A binder for this site has to satisfy two kinds of chemistry at once. The target, a DUF4326 domain-containing protein from Saprolegniaceae, presents a helical stripe of leucine, isoleucine and valine, bordered by charged side chains and proline-rich loops. The task is to cover the oily stripe while finding suitable partners for its polar surroundings.

The target sequence is: MLACPKCTIENPLDVTHCVCCNATLPPDARIRKLLHQVHSLTLELHDARATLASLAPRLDPPAAPPAPRAPPTTVVNLNAQSLRRMGYRSLDAWLAASPYHKYVGRGMAARNGKPTIAGSLWGNPFKIGRDGTRDEVVRQYRDHIRDKIARGDVDLSDVRGKVLGCWCKPEGCHGDVLAELADASNE

The starting design, a 65-residue minibinder of two helices joined by a loop, is: SKERIIRLIKFGKDIMEEALRLMEELAKSDYYSPAEKRRERRILERIYNEAKENVEQLIELLKAQ

Predicted structure:
């Protein structure tokens, strides 16, 4: 469900105008839905090819098609305003809505009725102010996470092609580093 | 199996059309900064191109039947 930014009435994710006040709704949720739809199409194509290959008599070996590529990795903010813009009532609703939604933030204690969320292995251990400016912290994170990947402590395939949830957008954040690295390794 | 492939081609074409429509809507949006518009447009372009490639491959698969 998508909360209208003008009247707060919840709308289906696929409508363009609020059912109550007719305000034009942000396209964000529809863009994310479409991203998942193209991924599903790619999986269906791969399955259809595999099925036909298993049934066909072997006359000549076909050129092997390239493996399906993951869709682009994207980053969203999970604060209440951003969740409402995307059409989610809560963080828990966002997490439950798709297996392609991945939390990449630090651990959070419950507050003001919000649930506790465990810290992600992908979380940024550096804090703006304490460890530097935003740009300095993001650079420190880049070195940090590249080292963890090189050690095998985390695997980029766990984030590739997913919608990564953090707390910083639209400002630059560690999620942008993850999306960049995941898409660069997409072969 | 022909019916599945035909449905998937339609689905892929619908994705392509929706991606183009969302690119137009994004350009007019008041909800996004210019930087966000560029980022989201690149995502939509990738969606369009991937759907187009999938549709082309599905058409070839349909011809093979």
């Amino acid at each position: 469900m998508l909360a209208c930014p003008k009247c707060t009435i919840e709308n289906p994710l696929d409508v363009t105008h609020c059912v109550c006040c007719n305000a034009t709704l942000p396209p964000d949720a529809r863009i994310r839905k479409l991203l998942h739809q193209v991924h599903s199409l790619t999986l269906e194509l791969h399955d259809a090819r595999a099925t036909l290959a298993s049934l066909a008599p072997r006359l000549d070996p076909p050129a092997a098609p390239p493996a399906p590529r993951a869709p682009p990795t994207t980053v969203v903010n999970l604060n209440a305003q951003s969740l409402r813009r995307m059409g989610y009532r809560s963080l828990d609703a966002w997490l439950a809505a798709s297996p392609y939604h991945k939390y990449v933030g630090r651990g959070m204690a419950a507050r003001n009725g919000k649930p506790t969320i465990a810290g992600s292995l992908w979380g940024n251990p550096f804090k703006i102010g304490r460890d530097g400016t935003r740009d300095e912290v993001v650079r420190q994170y880049r070195d940090h996470i590249r080292d963890k990947i090189a050690r095998g402590d985390v695997d980029l395939s766990d984030v590739r092609g997913k919608v990564l949830g953090c707390w910083c957008k639209p400002e630059g954040c560690h999620g942008d580093v993850l999306a960049e690295l995941a898409d660069a390794s997409n072969e | 199996s022909k019916e599945r492939i035909i449905r998937l081609i339609k689905f892929g074409k619908d994705i392509m059309e929706e991606a183009l429509r969302l690119m137009e809507e994004l350009a007019k949006s008041d909800y996004y900064s210019p930087a966000e518009k560029r980022r989201e447009r690149r995502i939509l372009e990738r969606i369009y191109n991937e759907a187009k490639e999938n549709v082309e491959q599905l058409i070839e698969l349909l011809k093979a039947q």

All structures and outcomes here are computed, not measured, with each effect judged by comparing predicted interfaces. Every mutant is built on the best design so far and compared with it.

## Alanine 35 to lysine

The edit p.Ala35Lys, early in the binder's second helix, is predicted to tighten binding. Alanine has no steady contact with the target, whereas lysine reaches target Pro170 and Glu171 and forms a salt bridge with the glutamate. Binder Glu36 also pairs with target Arg85. A long, positive side chain seems well suited to reaching this acidic spot, and the edit is carried forward.

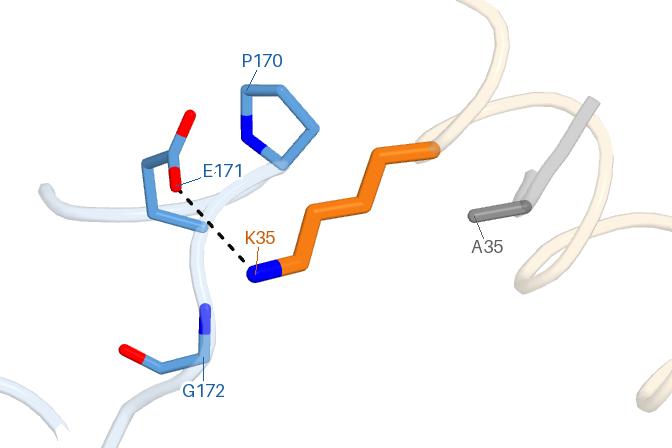
The edit p.Ala35Lys, with the old side chain in gray, the new one in orange, and target Pro170, Glu171 and Gly172 in blue. Throughout, dashed lines are the polar contacts of just the one model drawn; only those that persist from model to model count as bonds in the text.

## Glutamate 50 to glutamine

With p.Glu50Gln, midway along the second helix, the modelled interaction gets stronger. Glutamate only grazes target Val38, while glutamine rests against it, and binder Arg39 gains a hydrogen bond to the backbone of target Pro170. Glutamine keeps the length but drops the charge, which probably makes it easier to settle beside a hydrophobic residue. This mutant becomes the best design so far.

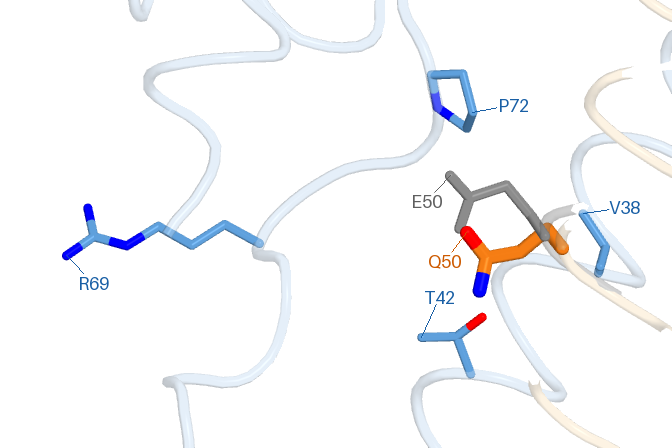
The edit p.Glu50Gln with target Val38, Thr42, Arg69 and Pro72.

## Aromatics at 39 and 46

Combining p.Arg39Phe and p.Arg46Trp in the second helix lowers computed binding. Arg39 gives up its backbone hydrogen bond and a salt bridge with target Asp176, and phenylalanine merely brushes target Thr74 and Val75. Tryptophan spreads over target Leu35 and the stretch from Ala70 to Pro72, but cannot replace the salt bridge from Arg46 to target Asp183. The added packing may not repay the lost polar contacts, though neither edit can be blamed alone. Both are dropped.

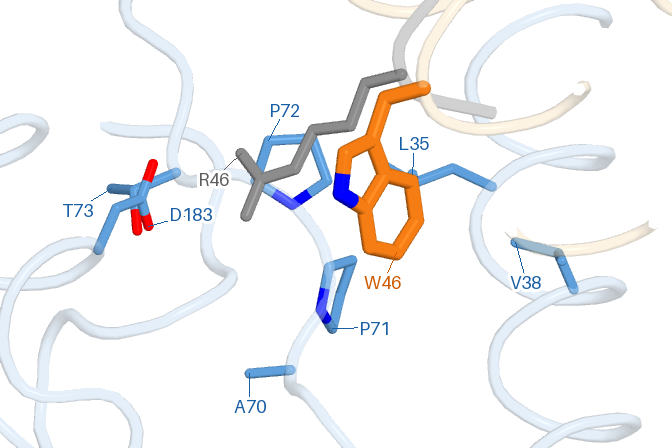
The edit p.Arg46Trp with target Leu35, Ala70, Pro71, Pro72 and Asp183.

## Arginine 39 to glutamine

The mutant carrying only p.Arg39Gln ranks lower. Glutamine keeps the hydrogen bond to the backbone of target Pro170 and adds one to target Lys169, but the salt bridge with target Asp176 goes. That loss may matter in this setting, although contacts also shift around binder Tyr31. Arginine stays for now.

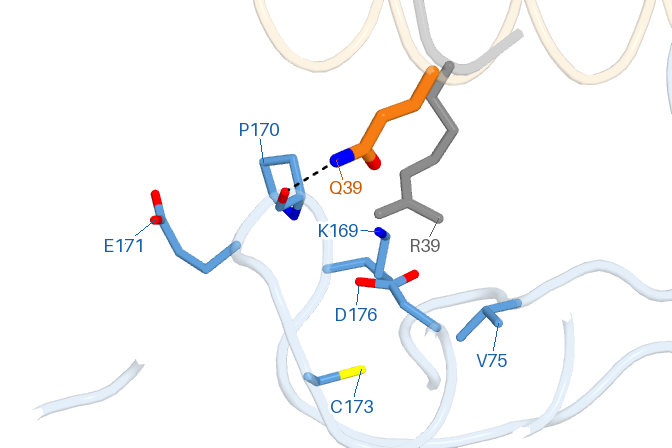
The edit p.Arg39Gln with target Lys169, Pro170 and Asp176.

## Tyrosine 31 to methionine

In the binder's loop, p.Tyr31Met is predicted to weaken binding greatly. Tyrosine lies against target Pro5, Lys6, Pro26 and Arg85 and hydrogen-bonds to the backbone of target Thr24. Methionine retains only Pro26, and binder Tyr32 and Glu36 lose hold of Arg85. A flexible hydrophobic chain apparently cannot replace a flat ring tipped with a hydroxyl, so tyrosine remains.

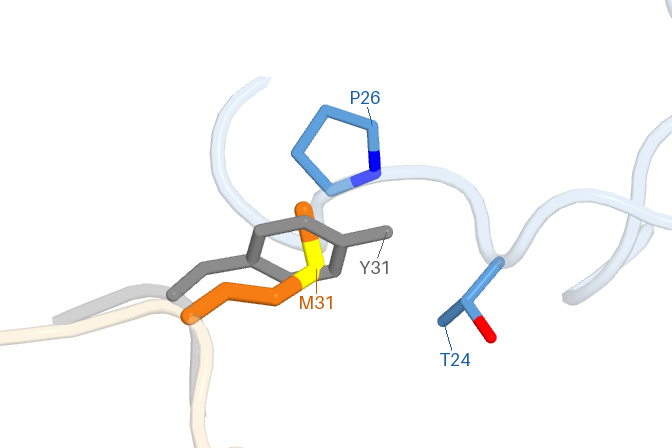
The edit p.Tyr31Met with target Thr24 and Pro26, the old binder laid onto the new pose.

## Glutamine 50 to asparagine

Computed binding falls sharply with p.Gln50Asn. Asparagine still touches target Val38 and even adds a hydrogen bond to the backbone of target Arg69. Farther away, binder Tyr31 loses target Lys6, and binder Arg39 loses its bond to target Pro170. A shorter amide might shift how the helix sits, but the local contacts do not explain so large a drop. Gln50 is retained.

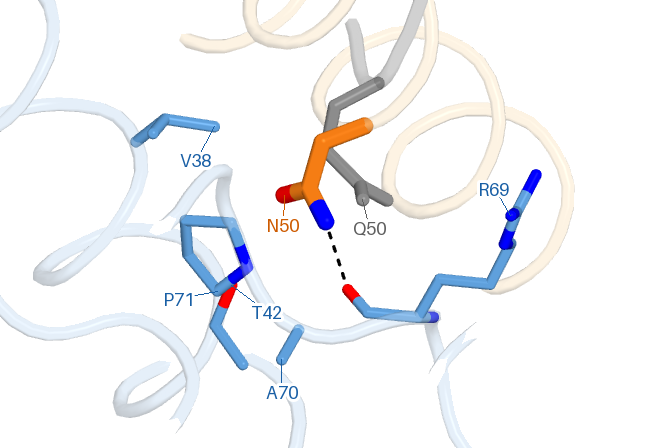
The edit p.Gln50Asn with target Val38, Thr42 and Arg69.

## Positions 22 and 38

The mutant with p.Leu22Asn in the first helix and p.Arg38His in the second ranks much lower. Leucine packs against target Arg30 and Ile31, whereas asparagine offers only a hydrogen bond to Arg30. Binder Ile15 also loses target Leu34, and binder Glu25 loses its salt bridge to Arg30. Binder position 38 has no steady contact before or after, so suspicion falls on position 22, though this pair cannot settle the matter. Neither edit is kept.

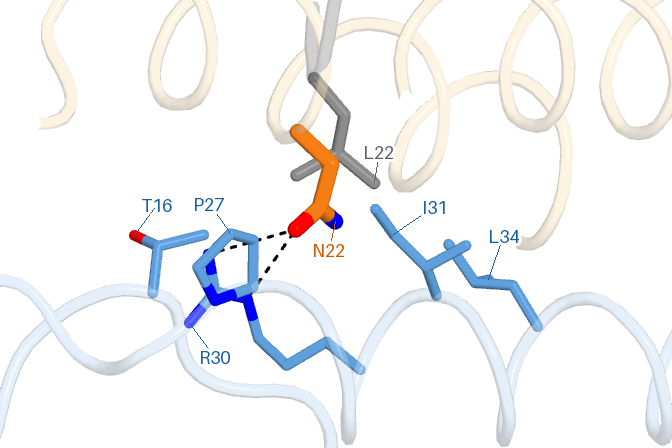
The edit p.Leu22Asn with target Arg30, Ile31 and Leu34.

## Positions 46 and 65

Together, p.Arg46Leu and p.Gln65Trp make the modelled interaction far weaker. Leucine keeps the contact with target Pro72 but forfeits the salt bridge to target Asp183. At the binder's C-terminus, tryptophan covers target Thr51, Leu52 and Leu55, where glutamine hardly reaches Leu52. Meanwhile, binder Tyr31 and Tyr32 lose contacts in the loop. Extra packing at one end may come at the other's expense, but the two edits cannot be separated, and both are discarded.

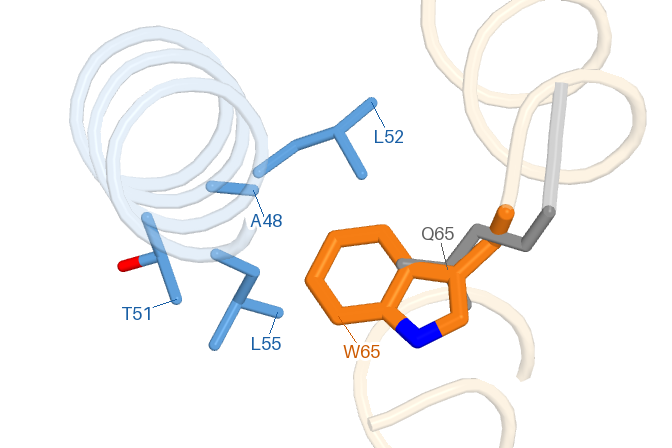
The edit p.Gln65Trp with target Thr51, Leu52 and Leu55, the old binder laid onto the new pose.

## Asparagine 54 to serine

The second-helix edit p.Asn54Ser is predicted to be harmful. Asparagine sits against target Leu41 and Leu45 while hydrogen-bonding to target Thr42. Serine keeps only Leu41, presumably because it is too short to do both jobs. Asn54 stays in place.

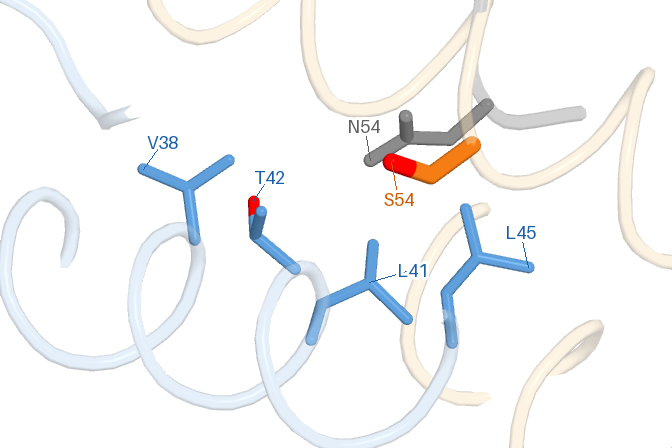
The edit p.Asn54Ser with target Leu41, Thr42 and Leu45.

## Positions 39 and 43

A mutant pairing p.Arg39Gln with p.Ile43Leu, both in the second helix, is predicted to bind more tightly. Isoleucine only skims target Ile31, Leu35 and Thr74, while leucine settles against Ile31. Gln39 makes just glancing contact with target Lys169 and Pro170, and binder Glu40 no longer sits close to the like charge of target Asp28.

Because p.Arg39Gln alone ranks lower on the same background, the gain points to Leu43, either by itself or in concert with Gln39. Leucine branches farther from the backbone, which may fit this patch better. The salt bridge to target Asp176 appears dispensable in this combination, and both edits are carried forward.

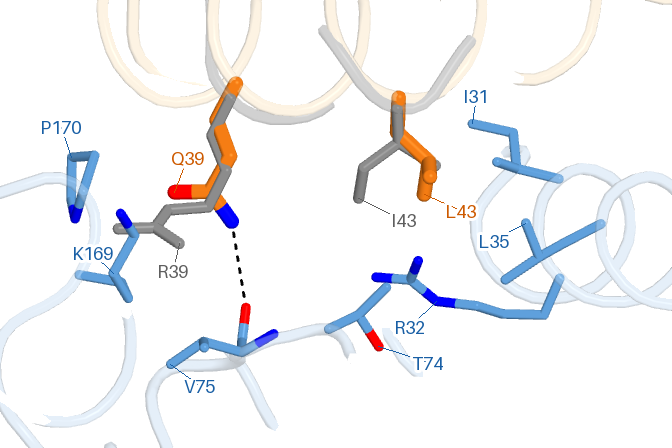
The edits p.Arg39Gln and p.Ile43Leu with target Ile31, Leu35, Lys169 and Pro170.

## Glutamate 25 to aspartate

Near the end of the first helix, p.Glu25Asp brings computed binding down. Both acids form a salt bridge with target Arg30, but in the mutant binder Leu43 loses target Ile31. Keeping the bridge with a shorter side chain may pull the binder slightly out of position. Glutamate is retained.

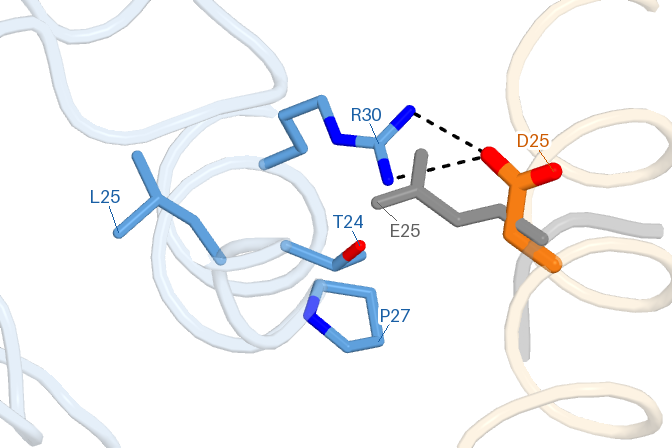
The edit p.Glu25Asp with target Pro27 and Arg30.

## Positions 18 and 46

With p.Glu18Val and p.Arg46His, the design ranks far lower. In the best design so far, Glu18 on the first helix leans on target Leu34, and Arg46 pairs with target Asp183. The mutant cannot be placed reliably on the target, so its contacts offer no explanation and neither edit can be singled out. Both are left behind.

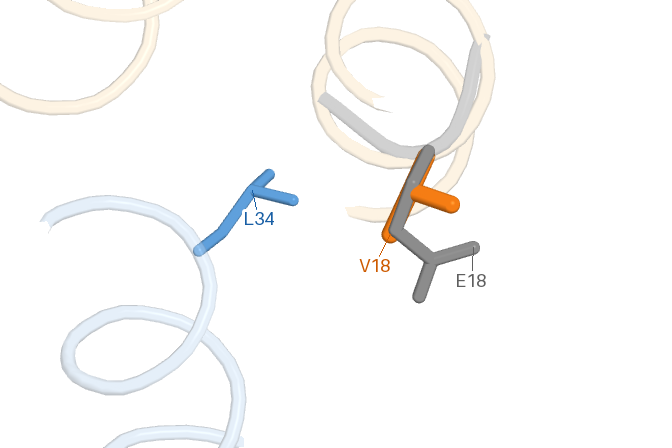
The edit p.Glu18Val with target Leu34, the mutant laid onto the earlier design's pose.

## Leucine 22 to glutamate

The single edit p.Leu22Glu is predicted to be very harmful. Glutamate gains a salt bridge with target Arg30 but abandons target Ile31. Binder Glu25 loses its own bridge to Arg30, so one ion pair simply replaces another, and binder Ile15 again loses target Leu34. Along with the asparagine mutant, this suggests that position 22 needs a hydrophobic side chain. Leucine stays.

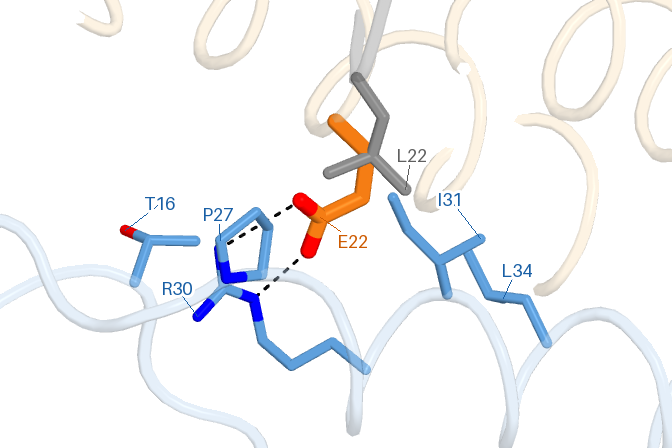
The edit p.Leu22Glu with target Arg30, Ile31 and Leu34.

## Tyrosine 31 to glutamate

The modelled interaction gets much weaker with p.Tyr31Glu. Tyrosine's packing and its hydrogen bond to target Thr24 vanish, leaving a hydrogen bond from the binder's backbone to target Arg85. Although target Lys6 and Arg85 are nearby, the acid forms no salt bridge. As with methionine, the missing ring and hydroxyl are the likely cause, and the edit is dropped.

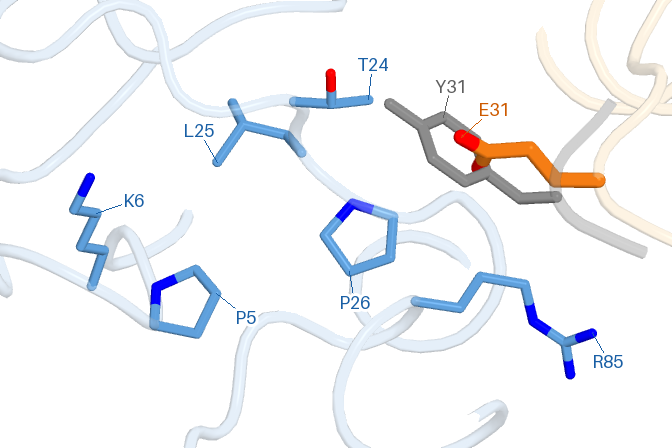
The edit p.Tyr31Glu with target Pro5, Lys6, Thr24, Pro26 and Arg85.

## Positions 32 and 40

Making p.Tyr32His in the loop and p.Glu40Ala in the second helix sends computed binding steeply down. Before the edits, Tyr32 lies against target Pro27, Asp28 and Arg85 and hydrogen-bonds to Asp28, while Glu40 forms a salt bridge with target Arg32. Afterwards, no trustworthy binding pose emerges. Either change could be responsible, and neither is kept.

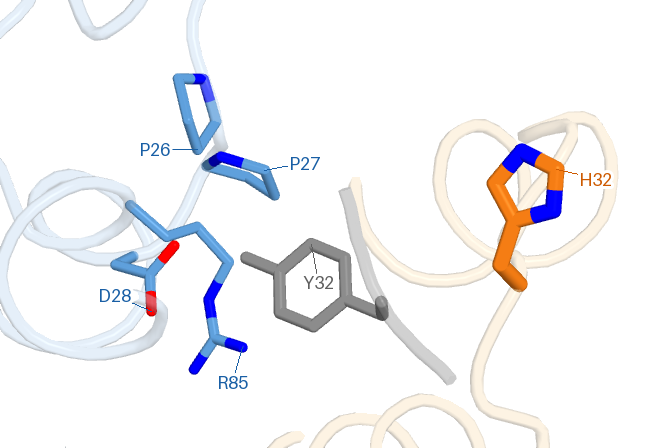
The edit p.Tyr32His with target Pro27, Asp28 and Arg85, the mutant laid onto the earlier design's pose.

## What the predictions favor

The best design overall carries p.Ala35Lys, p.Arg39Gln, p.Ile43Leu and p.Glu50Gln. It ranks far above the starting design, and its interface is predicted with confidence.

Its sequence is: SKERIIRLIKFGKDIMEEALRLMEELAKSDYYSPKEKRQERRLLERIYNQAKENVEQLIELLKAQ

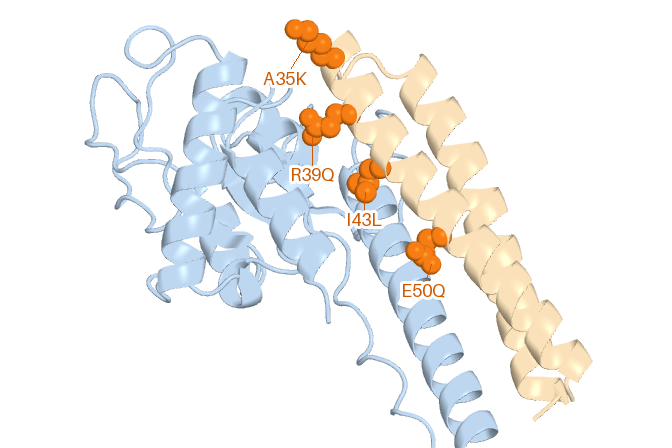
The final complex, with the target in pale blue, the binder in pale orange and the side chains that differ from the start as orange spheres.

The predictions favor hydrophobic cover along the target's stripe from Ile31 to Leu52. Binder Leu22 and Leu43 meet target Ile31. Binder Leu8, Phe11, Ile15, Leu44, Ile47, Leu58 and Leu61 supply further packing, though they go untested. Beside them, side-chain length appears to matter: Gln50 is preferred against target Val38, and Asn54 against target Thr42.

In the binder's loop, the predictions favor tyrosine at 31 for both packing and hydrogen bonding. Around the rim, they favor long charged side chains, with Lys35 facing target Glu171 and Glu25 facing target Arg30. Binder Glu18, Tyr32, Glu40 and Arg46 also seem worth keeping, although the evidence comes only from paired edits.

They disfavor polar residues at binder position 22, giving up the tyrosine at 31, and shortening the side chains at 25, 50 or 54. A new hydrogen bond, salt bridge or large aromatic is no guarantee of tighter predicted binding when established contacts are lost along the way.